# Nanobody Design Problems: The N-Terminal Domain of a Gamma-Butyrobetaine Hydroxylase-like Protein

The target is the gamma-butyrobetaine hydroxylase-like N-terminal domain-containing protein, numbered along the chain shown: MSEPMPTLTRLERRQVDLHLTYDDGSEFTVSYDDLRHACPCAKCAPSRNDDETSKSLRRQVEALPPTKPTVRTVGNYALTFDWEDAGCSSGIYRFERLWALANRQDPDGGKPYVHGAW

The starting binder is a nanobody, also numbered sequentially rather than by an antibody scheme: DVQLVESGGGLVNPGGSLRLSCAASGRTFSKHQMGWFRQAPGKEREFVVAIAHNGRTSDAVSLEGRFTISRDNAKNTVYLQINSLRPEDTAVYYCASFFSGTGVVLVNDDAYDYWGQGTLVTVSS

Structure prediction before any mutation:
């Protein structure tokens, strides 16, 4: 399991979460709240740099209306989720990020977001 | 723009088999994920089986492996083989597709951009 990351083979949208199936037969769920809180876009990522803004982002996400996202593929390496008006739809979730979320690991790998050399 | 036309539906006895075809028009068929859905009267449309562009397939577990998808890129056609037919398999069967760069099977119907008009399968009792 810890060797190469297994390949995601199936994604099903459920009422409040994604159900993910991998080629080693493993299955996981990722809640929409966790998915939206972990959005990797440049607007959302800085909010996870410290605990207080991360908690604030989570509260904002949890206040959003319930919506199943439209799922679209990006190249051969990622997915995007369109929440319409119920969340940030700008994030591109690489399969490594989805795997981390599925396993309740830090999707940022302990690395804070660093805006360019400013 | 892709158009999909299903064929091969009809009346069949329980325990029988049937093969449905879905002819696709337009280019890029080989890069689309192709799926079959069905809708019985009074029920919501449900996922049956799909095949990704790389040949990976995934089916609805509740259908117990009785439904098999295959594709023939030279003929721009996808097939649904239905075995051990039961009266509850009576439904309109739809072919659907979307362009995908991954081998991830998406099983929710709103992931699919293009839809056929459907072909009716009736399993007699």
């Amino acid at each position: 399991m810890s060797e190469p990351m297994p390949t995601l083979t199936r994604l099903e949208r459920r009422q409040v979460d994604l159900h993910l199936t991998y080629d080693d037969g493993s299955e996981f769920t990722v809640s929409y709240d966790d998915l939206r809180h972990a959005c990797p876009c440049a607007k959302c990522a800085p909010s996870r740099n410290d605990d207080e803004t991360s908690k604030s982002l989570r509260r904002q996400v949890e206040a959003l209306p319930p919506t199943k996202p439209t799922v679209r593929t990006v190249g051969n390496y990622a997915l995007t989720f369109d929440w319409e008006d119920a969340g940030c739809s700008s994030g591109i979730y690489r399969f490594e990020r989805l795997w981390a979320l599925a396993n309740r690991q830090d999707p940022d790998g302990g690395k804070p977001y660093v805006h360019g050399a400013w | 723009d892709v158009q999909l036309v299903e064929s091969g539906g009809g009346l069949v006895n329980p325990g029988g088999s049937l093969r449905l075809s879905c002819a696709a028009s337009g280019r890029t068929f080989s890069k689309h994920q192709m799926g079959w859905f069905r809708q019985a009267p009074g029920k919501e449309r449900e996922f049956v089986v799909a095949i990704a562009h790389n040949g990976r397939t995934s089916d609805a577990v509740s259908l117990e492996g009785r439904f098999t998808i295959s594709r023939d890129n030279a003929k721009n056609t996808v097939y649904l083989q239905i075995n051990s037919l039961r009266p509850e398999d009576t439904a309109v069967y739809y072919c659907a597709s979307f362009f995908s760069g991954t081998g991830v099977v998406l099983v929710n119907d709103d992931a699919y951009d293009y839809w056929g008009q459907g072909t009716l399968v009736t399993v007699s009792s």

Every structure and every outcome below is computed by structure prediction; none has been tested at the bench.

1. Were the binder to carry Ser58Asp + Gly101Ile + Thr102Ser, the first in CDR2 and the others in CDR3, how would it fare against the target relative to the starting design? Prediction: likely better, so all three mutations are carried forward. Binder Ser58 hydrogen-bonds to target Arg10; Asp58 forms a salt bridge with that arginine and packs against it. Gly101 only grazes the target, whereas Ile101 packs on target Gly75 and Asn76. Position 102 gives up contact, since Thr102 touches target Thr73, Asn76 and Phe95 but Ser102 reaches only Thr73. Nearby, binder Ser100 gains a hydrogen bond to Thr73, and the backbone of Ala111 gains one to Arg72. The larger Ile101 side chain may help by covering more surface, but three mutations arrive together and none can be credited alone.

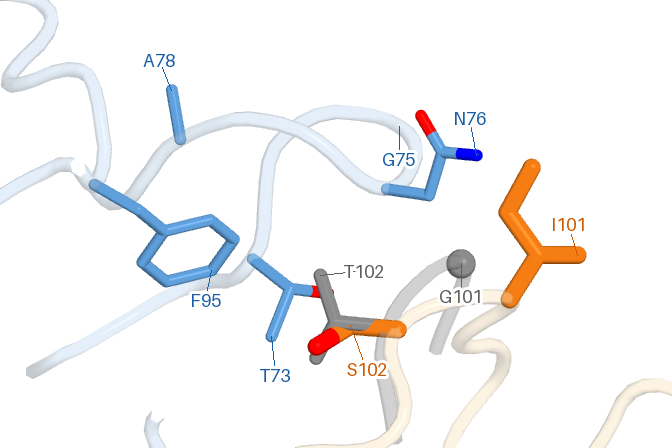
Close-up of Thr102Ser and Gly101Ile, with the old side chains gray, the new ones orange and the target's residues, including Thr73, Gly75, Asn76 and Phe95, blue. Here and below, any dashes link polar atoms that lie close in one sampled model; the text counts only contacts that most of the models share.

2. Is Val105His, in CDR3, an upgrade over the best design so far for binding? Prediction: no, it's a sideways move, and Val105 stays. The backbone of binder residue 105 hydrogen-bonds with the backbones of target Thr9 and Leu11, and it does so with either side chain. His105 adds a side-chain hydrogen bond to the backbone of Thr9. That extra bond brings no predicted gain, perhaps because the backbone pairing, which the mutation leaves alone, matters more here.

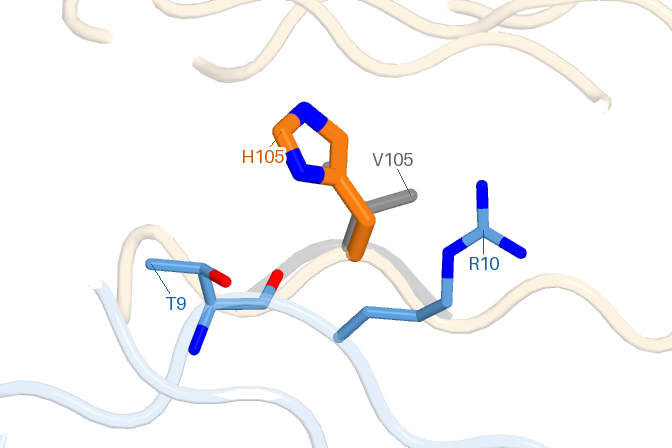
Close-up of Val105His beside the target's Thr9 and Arg10.

3. If the binder carried Asp58Ser, returning this CDR2 position to its starting residue, would its binding to the target get stronger? Prediction: yes, it would get stronger, and Ser58 is carried forward. Asp58 packs on target Arg10 and forms a salt bridge with it; Ser58 replaces both with a hydrogen bond to the same arginine. Counting charges would suggest the opposite result, and the contacts don't explain it. The comparison does shed light on the first design: Ser58Asp was probably not the helpful member of that trio, which leaves Gly101Ile, Thr102Ser or the two together.

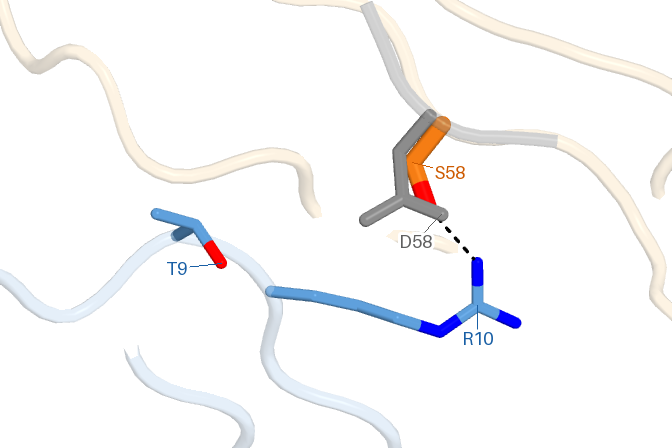
Close-up of Asp58Ser beside the target's Thr9 and Arg10.

4. Were the binder to carry Ser102His, in CDR3, how would it fare against the target relative to the best design so far? Prediction: likely much worse, so Ser102 stays. On its own account the new residue looks busy: Ser102 packs only on target Thr73, while His102 hydrogen-bonds to Thr73 and packs on Thr73, Asn76 and Phe95. Its neighbors pay, however. Binder Ser100 loses both its hydrogen bond to Thr73 and its packing there, and binder Leu106 loses its packing on target Val71. A plausible reading is that the bulkier ring disturbs the loop around it. More contacts at one position need not mean a better interface.

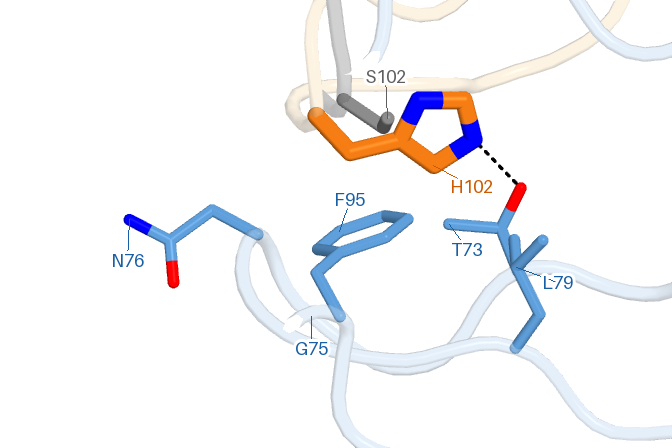
Close-up of Ser102His near the target's Thr73, Gly75, Asn76, Leu79 and Phe95.

5. Is Ser102Tyr, at the same CDR3 position, an upgrade over the best design so far for binding? Prediction: no, it's a large downgrade, and Ser102 stays. The small serine packs on target Thr73. With Tyr102, the modelling no longer settles on a trustworthy placement of the binder, so there are no new contacts to interpret. Tyrosine is far larger than serine, and the likely inference is that this spot has little room for a big aromatic side chain.

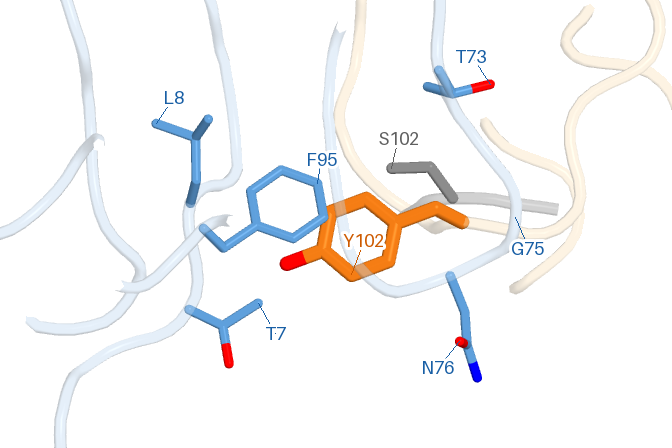
Close-up of Ser102Tyr near the target's Thr7, Leu8, Thr73, Gly75, Asn76 and Phe95.

6. If the binder carried Ala111Asp, late in CDR3, would its binding to the target get stronger? Prediction: yes, it would get stronger, and Asp111 is carried forward. Ala111 makes only slight contact with target Val71 and Arg72. Asp111 forms a salt bridge with target Arg13, while binder Leu106 loses its packing on Val71. The probable reason is charge: an acidic side chain meets a basic one, where alanine has nothing to offer an arginine. That gain appears to outweigh the lost packing.

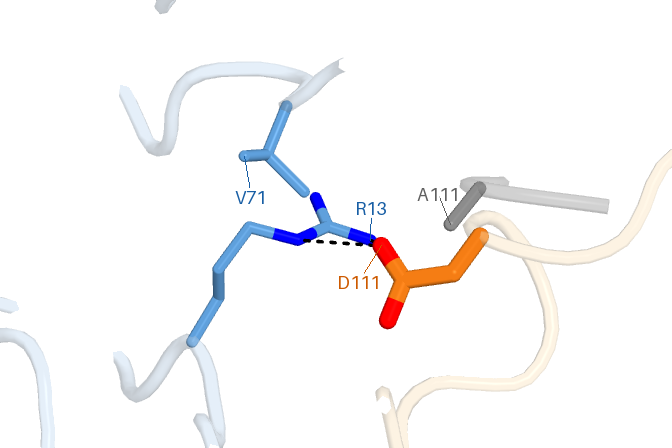
Close-up of Ala111Asp beside the target's Arg13 and Val71.

7. Were the binder to carry Val105Ile, in CDR3, how would it fare against the target relative to the best design so far? Prediction: likely on par, and Val105 stays. Both residues keep the backbone hydrogen bonds with target Thr9 and Leu11, and the isoleucine adds no new contact. Valine and isoleucine are both greasy and differ by a single carbon, so a flat result is unsurprising where the backbone does the visible work.

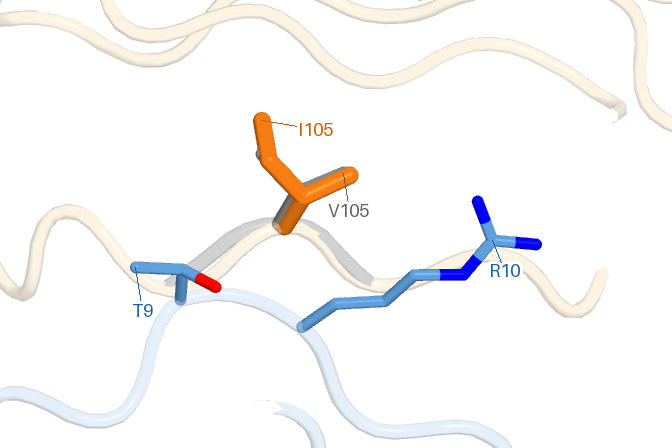
Close-up of Val105Ile beside the target's Thr9 and Arg10.

8. Is Asn108Val, in CDR3, an upgrade over the best design so far for binding? Prediction: no, it's a sideways move, and Asn108 stays. The asparagine side chain hydrogen-bonds to the backbone of target Arg13 and also packs on that residue. Valine cannot make the hydrogen bond, but it keeps the packing. The retained packing may be enough to hold the predicted binding level, which suggests that the polar contact is not essential here.

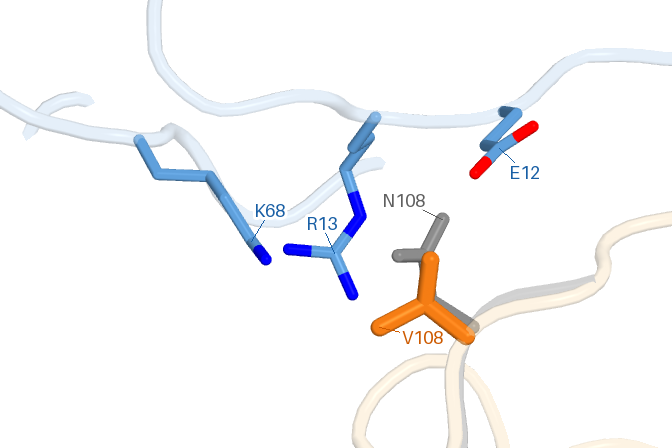
Close-up of Asn108Val near the target's Glu12, Arg13 and Lys68.

9. If the binder carried Val104Ala + Leu106Glu + Asp110Pro, all in CDR3, would its binding to the target get stronger? Prediction: no, it would weaken greatly, and none of the three is kept. Before the change, Val104 packs on target Leu8, Arg10 and Phe95, Leu106 packs on target Leu11, and Asp110 forms a salt bridge with target Arg13. Afterward, no dependable placement of the binder emerges. The set trims one greasy side chain, puts a charge in place of another and removes an acid that faces an arginine. Any of these could hurt, and the combination cannot show which one does.

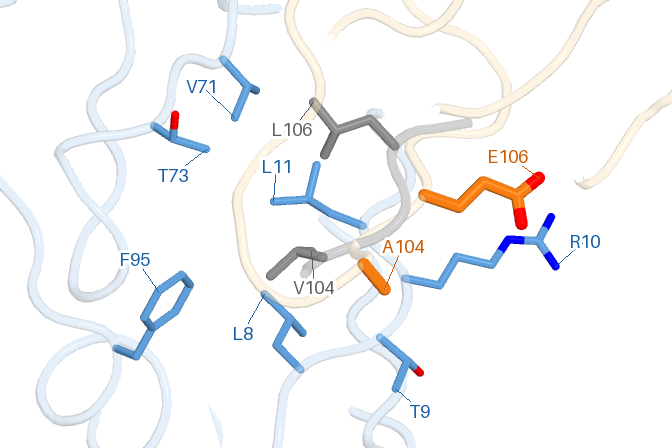
Close-up of Val104Ala and Leu106Glu near target residues including Leu8, Arg10, Leu11, Val71 and Phe95.

10. Were the binder to carry Asp111Ser, in CDR3, how would it fare against the target relative to the best design so far? Prediction: likely worse, so Asp111 stays. The aspartate's salt bridge with target Arg13 disappears, and Ser111 only brushes target Val71 and Arg72. Elsewhere, the backbone of binder Val107 gains a hydrogen bond with that of Leu11, while the backbone of binder Asp59 loses one to Arg10. Loss of the negative charge is the likeliest cause: like alanine before it, serine is neutral and falls short of aspartate here.

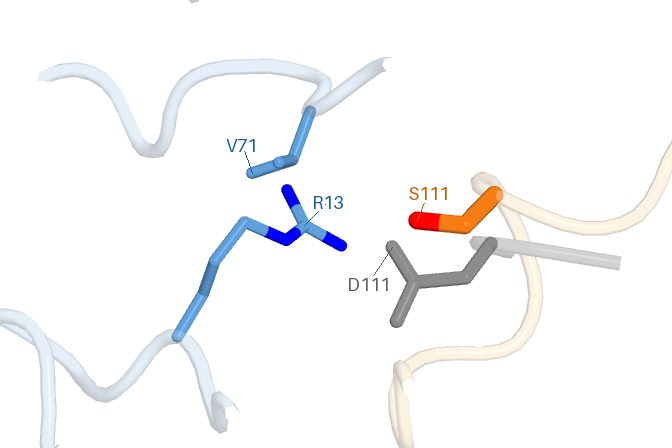
Close-up of Asp111Ser beside the target's Arg13 and Val71.

11. Is Arg56Glu + Ser102Pro + Val105Glu, one mutation in CDR2 and two in CDR3, an upgrade over the best design so far for binding? Prediction: no, it's a large downgrade, and all three are dropped. In the reference, Arg56 packs on target Thr9, Ser102 packs on target Thr73, and the backbone of Val105 pairs with Thr9 and Leu11. The altered binder has no reliable predicted placement. Proline cannot donate a backbone hydrogen bond, and the two glutamates change the charge of the surface, but the blame cannot be divided among the three.

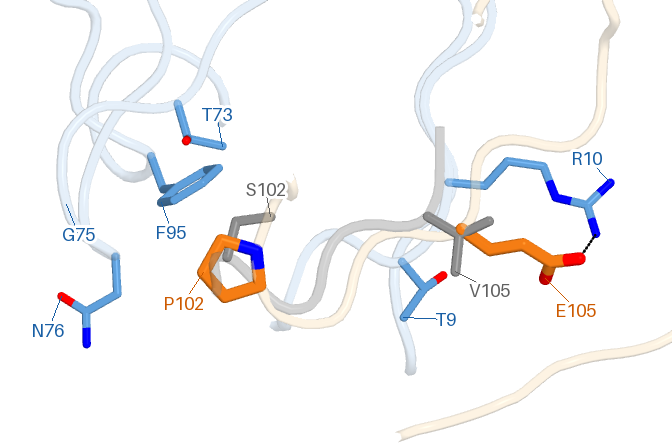
Close-up of Ser102Pro and Val105Glu near target residues including Thr9, Arg10, Thr73, Asn76 and Phe95.

12. If the binder carried Asp59Lys, in CDR2, would its binding to the target get stronger? Prediction: no, binding would stay about the same, and Asp59 stays. The backbone of Asp59 hydrogen-bonds to target Arg10; Lys59 loses that bond and makes only marginal contact with the arginine. Even a reversal of charge costs nothing noticeable, so this position probably contributes little to the predicted binding.

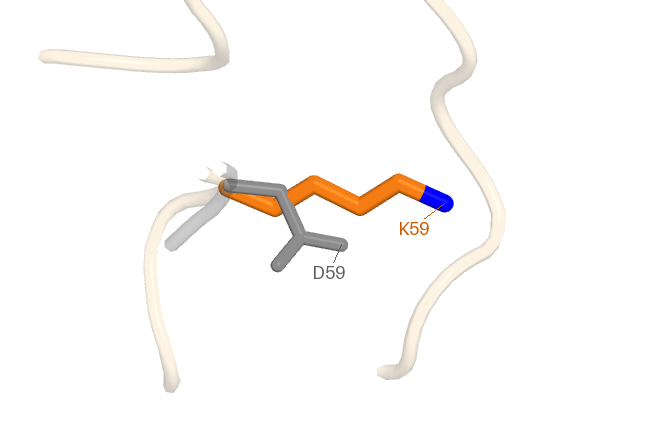
Close-up of Asp59Lys, with no target residue close enough to be drawn.

13. Were the binder to carry Phe99Tyr, at the start of the CDR3 contact region, how would it fare against the target relative to the best design so far? Prediction: likely on par, and Phe99 stays. Either ring makes only fleeting contact with target Thr73. Tyrosine keeps the aromatic ring and adds a hydroxyl, which finds no partner on the target. With so little contact to alter, a flat result is reasonable.

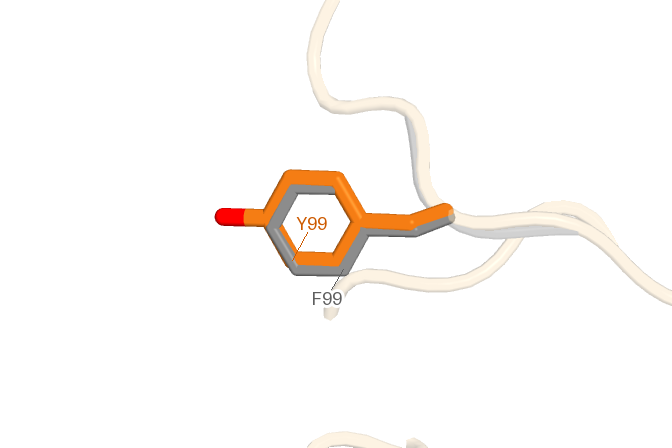
Close-up of Phe99Tyr, with no target residue close enough to be drawn.

14. Is Asp113Glu, near the end of CDR3, an upgrade over the best design so far for binding? Prediction: no, it's a sideways move, and Asp113 stays. The aspartate forms a salt bridge with target Arg72. Glutamate carries the same charge on a longer side chain, yet it holds no steady contact with the target. Since losing the bridge costs nothing noticeable, it is probably a minor contributor.

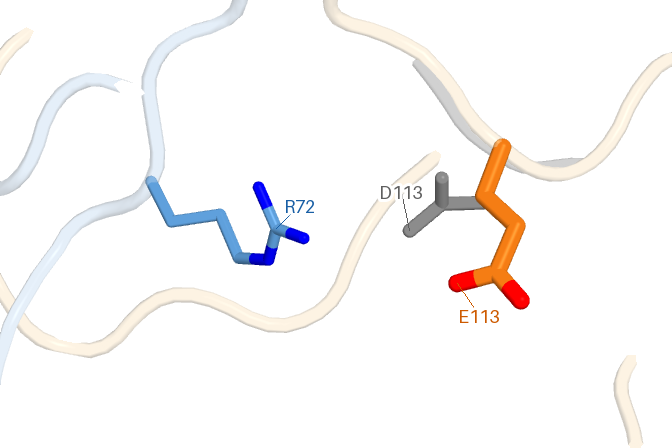
Close-up of Asp113Glu beside the target's Arg72.

15. If the binder carried Ser100Thr, in CDR3, would its binding to the target get stronger? Prediction: no, binding would stay about the same, and Ser100 stays. Both residues hydrogen-bond to target Thr73 and pack on it. Threonine retains serine's hydroxyl and adds one methyl group, so the near-identical chemistry fits the unchanged result.

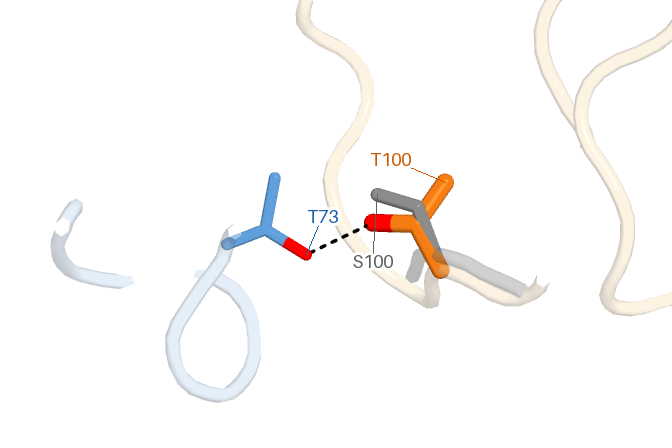
Close-up of Ser100Thr beside the target's Thr73.

16. Were the binder to carry Asp110Gly, in CDR3, how would it fare against the target relative to the best design so far? Prediction: likely on par, and Asp110 stays. Its salt bridge with target Arg13 is lost, and Gly110 merely skims that residue. Binder Asp111 also pairs with Arg13 in the reference, so the second acid may make the first one dispensable.

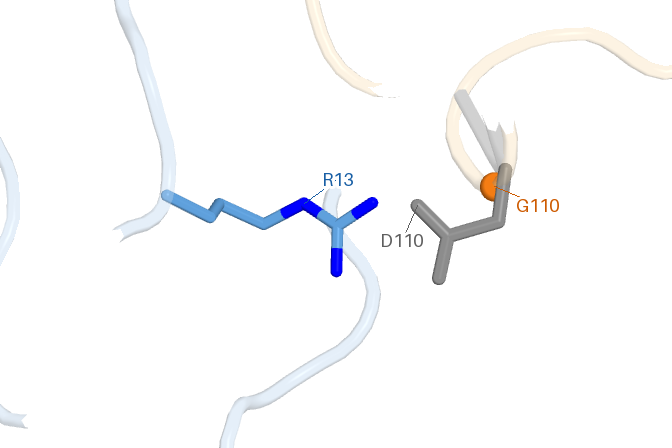
Close-up of Asp110Gly beside the target's Arg13.

17. Is Val107Lys, in CDR3, an upgrade over the best design so far for binding? Prediction: no, it's a large downgrade, and Val107 stays. The valine packs on target Arg10 and Glu12. With lysine, the predicted placement of the binder is no longer trustworthy. Swapping a compact greasy side chain for a long, positively charged one beside Arg10 may be the problem, although nearby Glu12 could have welcomed that charge.

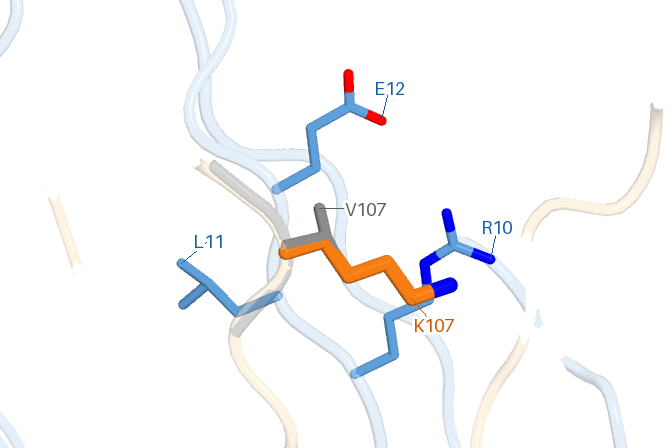
Close-up of Val107Lys laid onto the earlier design's pose, near the target's Arg10, Leu11 and Glu12.

18. If the binder carried Leu106Phe, in CDR3, would its binding to the target get stronger? Prediction: no, binding would stay about the same, and Leu106 stays. Leucine packs on target Leu11, while phenylalanine spreads over Leu11, Val71 and Thr73. Meanwhile, binder Ser100 loses its hydrogen bond to Thr73. The wider greasy contact and the lost polar one may roughly cancel.

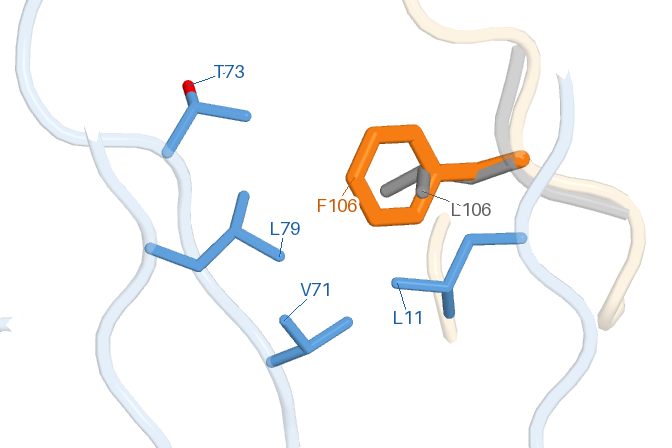
Close-up of Leu106Phe near the target's Leu11, Val71, Thr73 and Leu79.

The best design overall is therefore the one completed by Ala111Asp. It differs from the start by Gly101Ile + Thr102Ser + Ala111Asp, and is predicted to be far better: DVQLVESGGGLVNPGGSLRLSCAASGRTFSKHQMGWFRQAPGKEREFVVAIAHNGRTSDAVSLEGRFTISRDNAKNTVYLQINSLRPEDTAVYYCASFFSISGVVLVNDDDYDYWGQGTLVTVSS

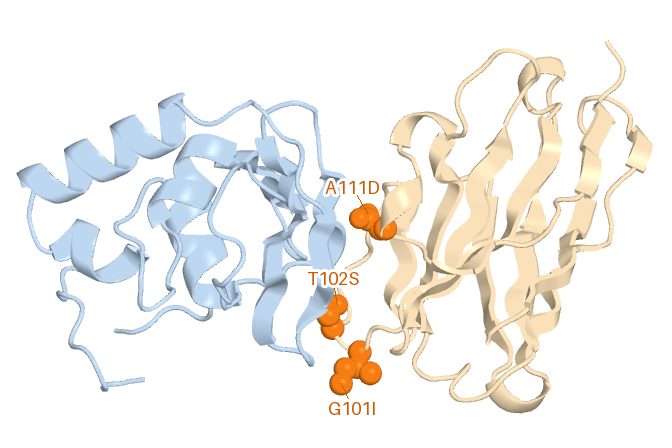
The whole final complex, with the target pale blue, the binder pale orange and the side chains that differ from the start shown as orange spheres.

What does this target want from a binder? The predictions favor a CDR3 that lies along target residues 8 to 13 and reaches Thr73 and its neighbors. Position 111 gives the clearest lesson: it needs an acid to face Arg13, since alanine and serine both do worse. Position 102 favors a small residue, with histidine and tyrosine both much worse; proline there fails only in company. Position 107 favors greasy valine over lysine.

Position 106 accepts leucine or phenylalanine against Leu11, and position 105 accepts valine, isoleucine or histidine while its backbone pairs with Thr9 and Leu11. Glutamate at either is best avoided, though only combined mutations hint at this. Val104 also packs well, but has not been tested alone. Ile101 belongs to the best design, yet its share of the gain cannot be separated from that of Ser102. At position 58, serine is favored over aspartate for reasons the contacts leave open.

Other contacts look forgiving: positions 59, 99, 100, 108, 110 and 113 each tolerate the single mutation tried. A visible hydrogen bond or salt bridge is thus not proof of importance. The predictions favor keeping the greasy center, the small residue at 102 and the acid at 111, and avoiding bulk or misplaced charge among them.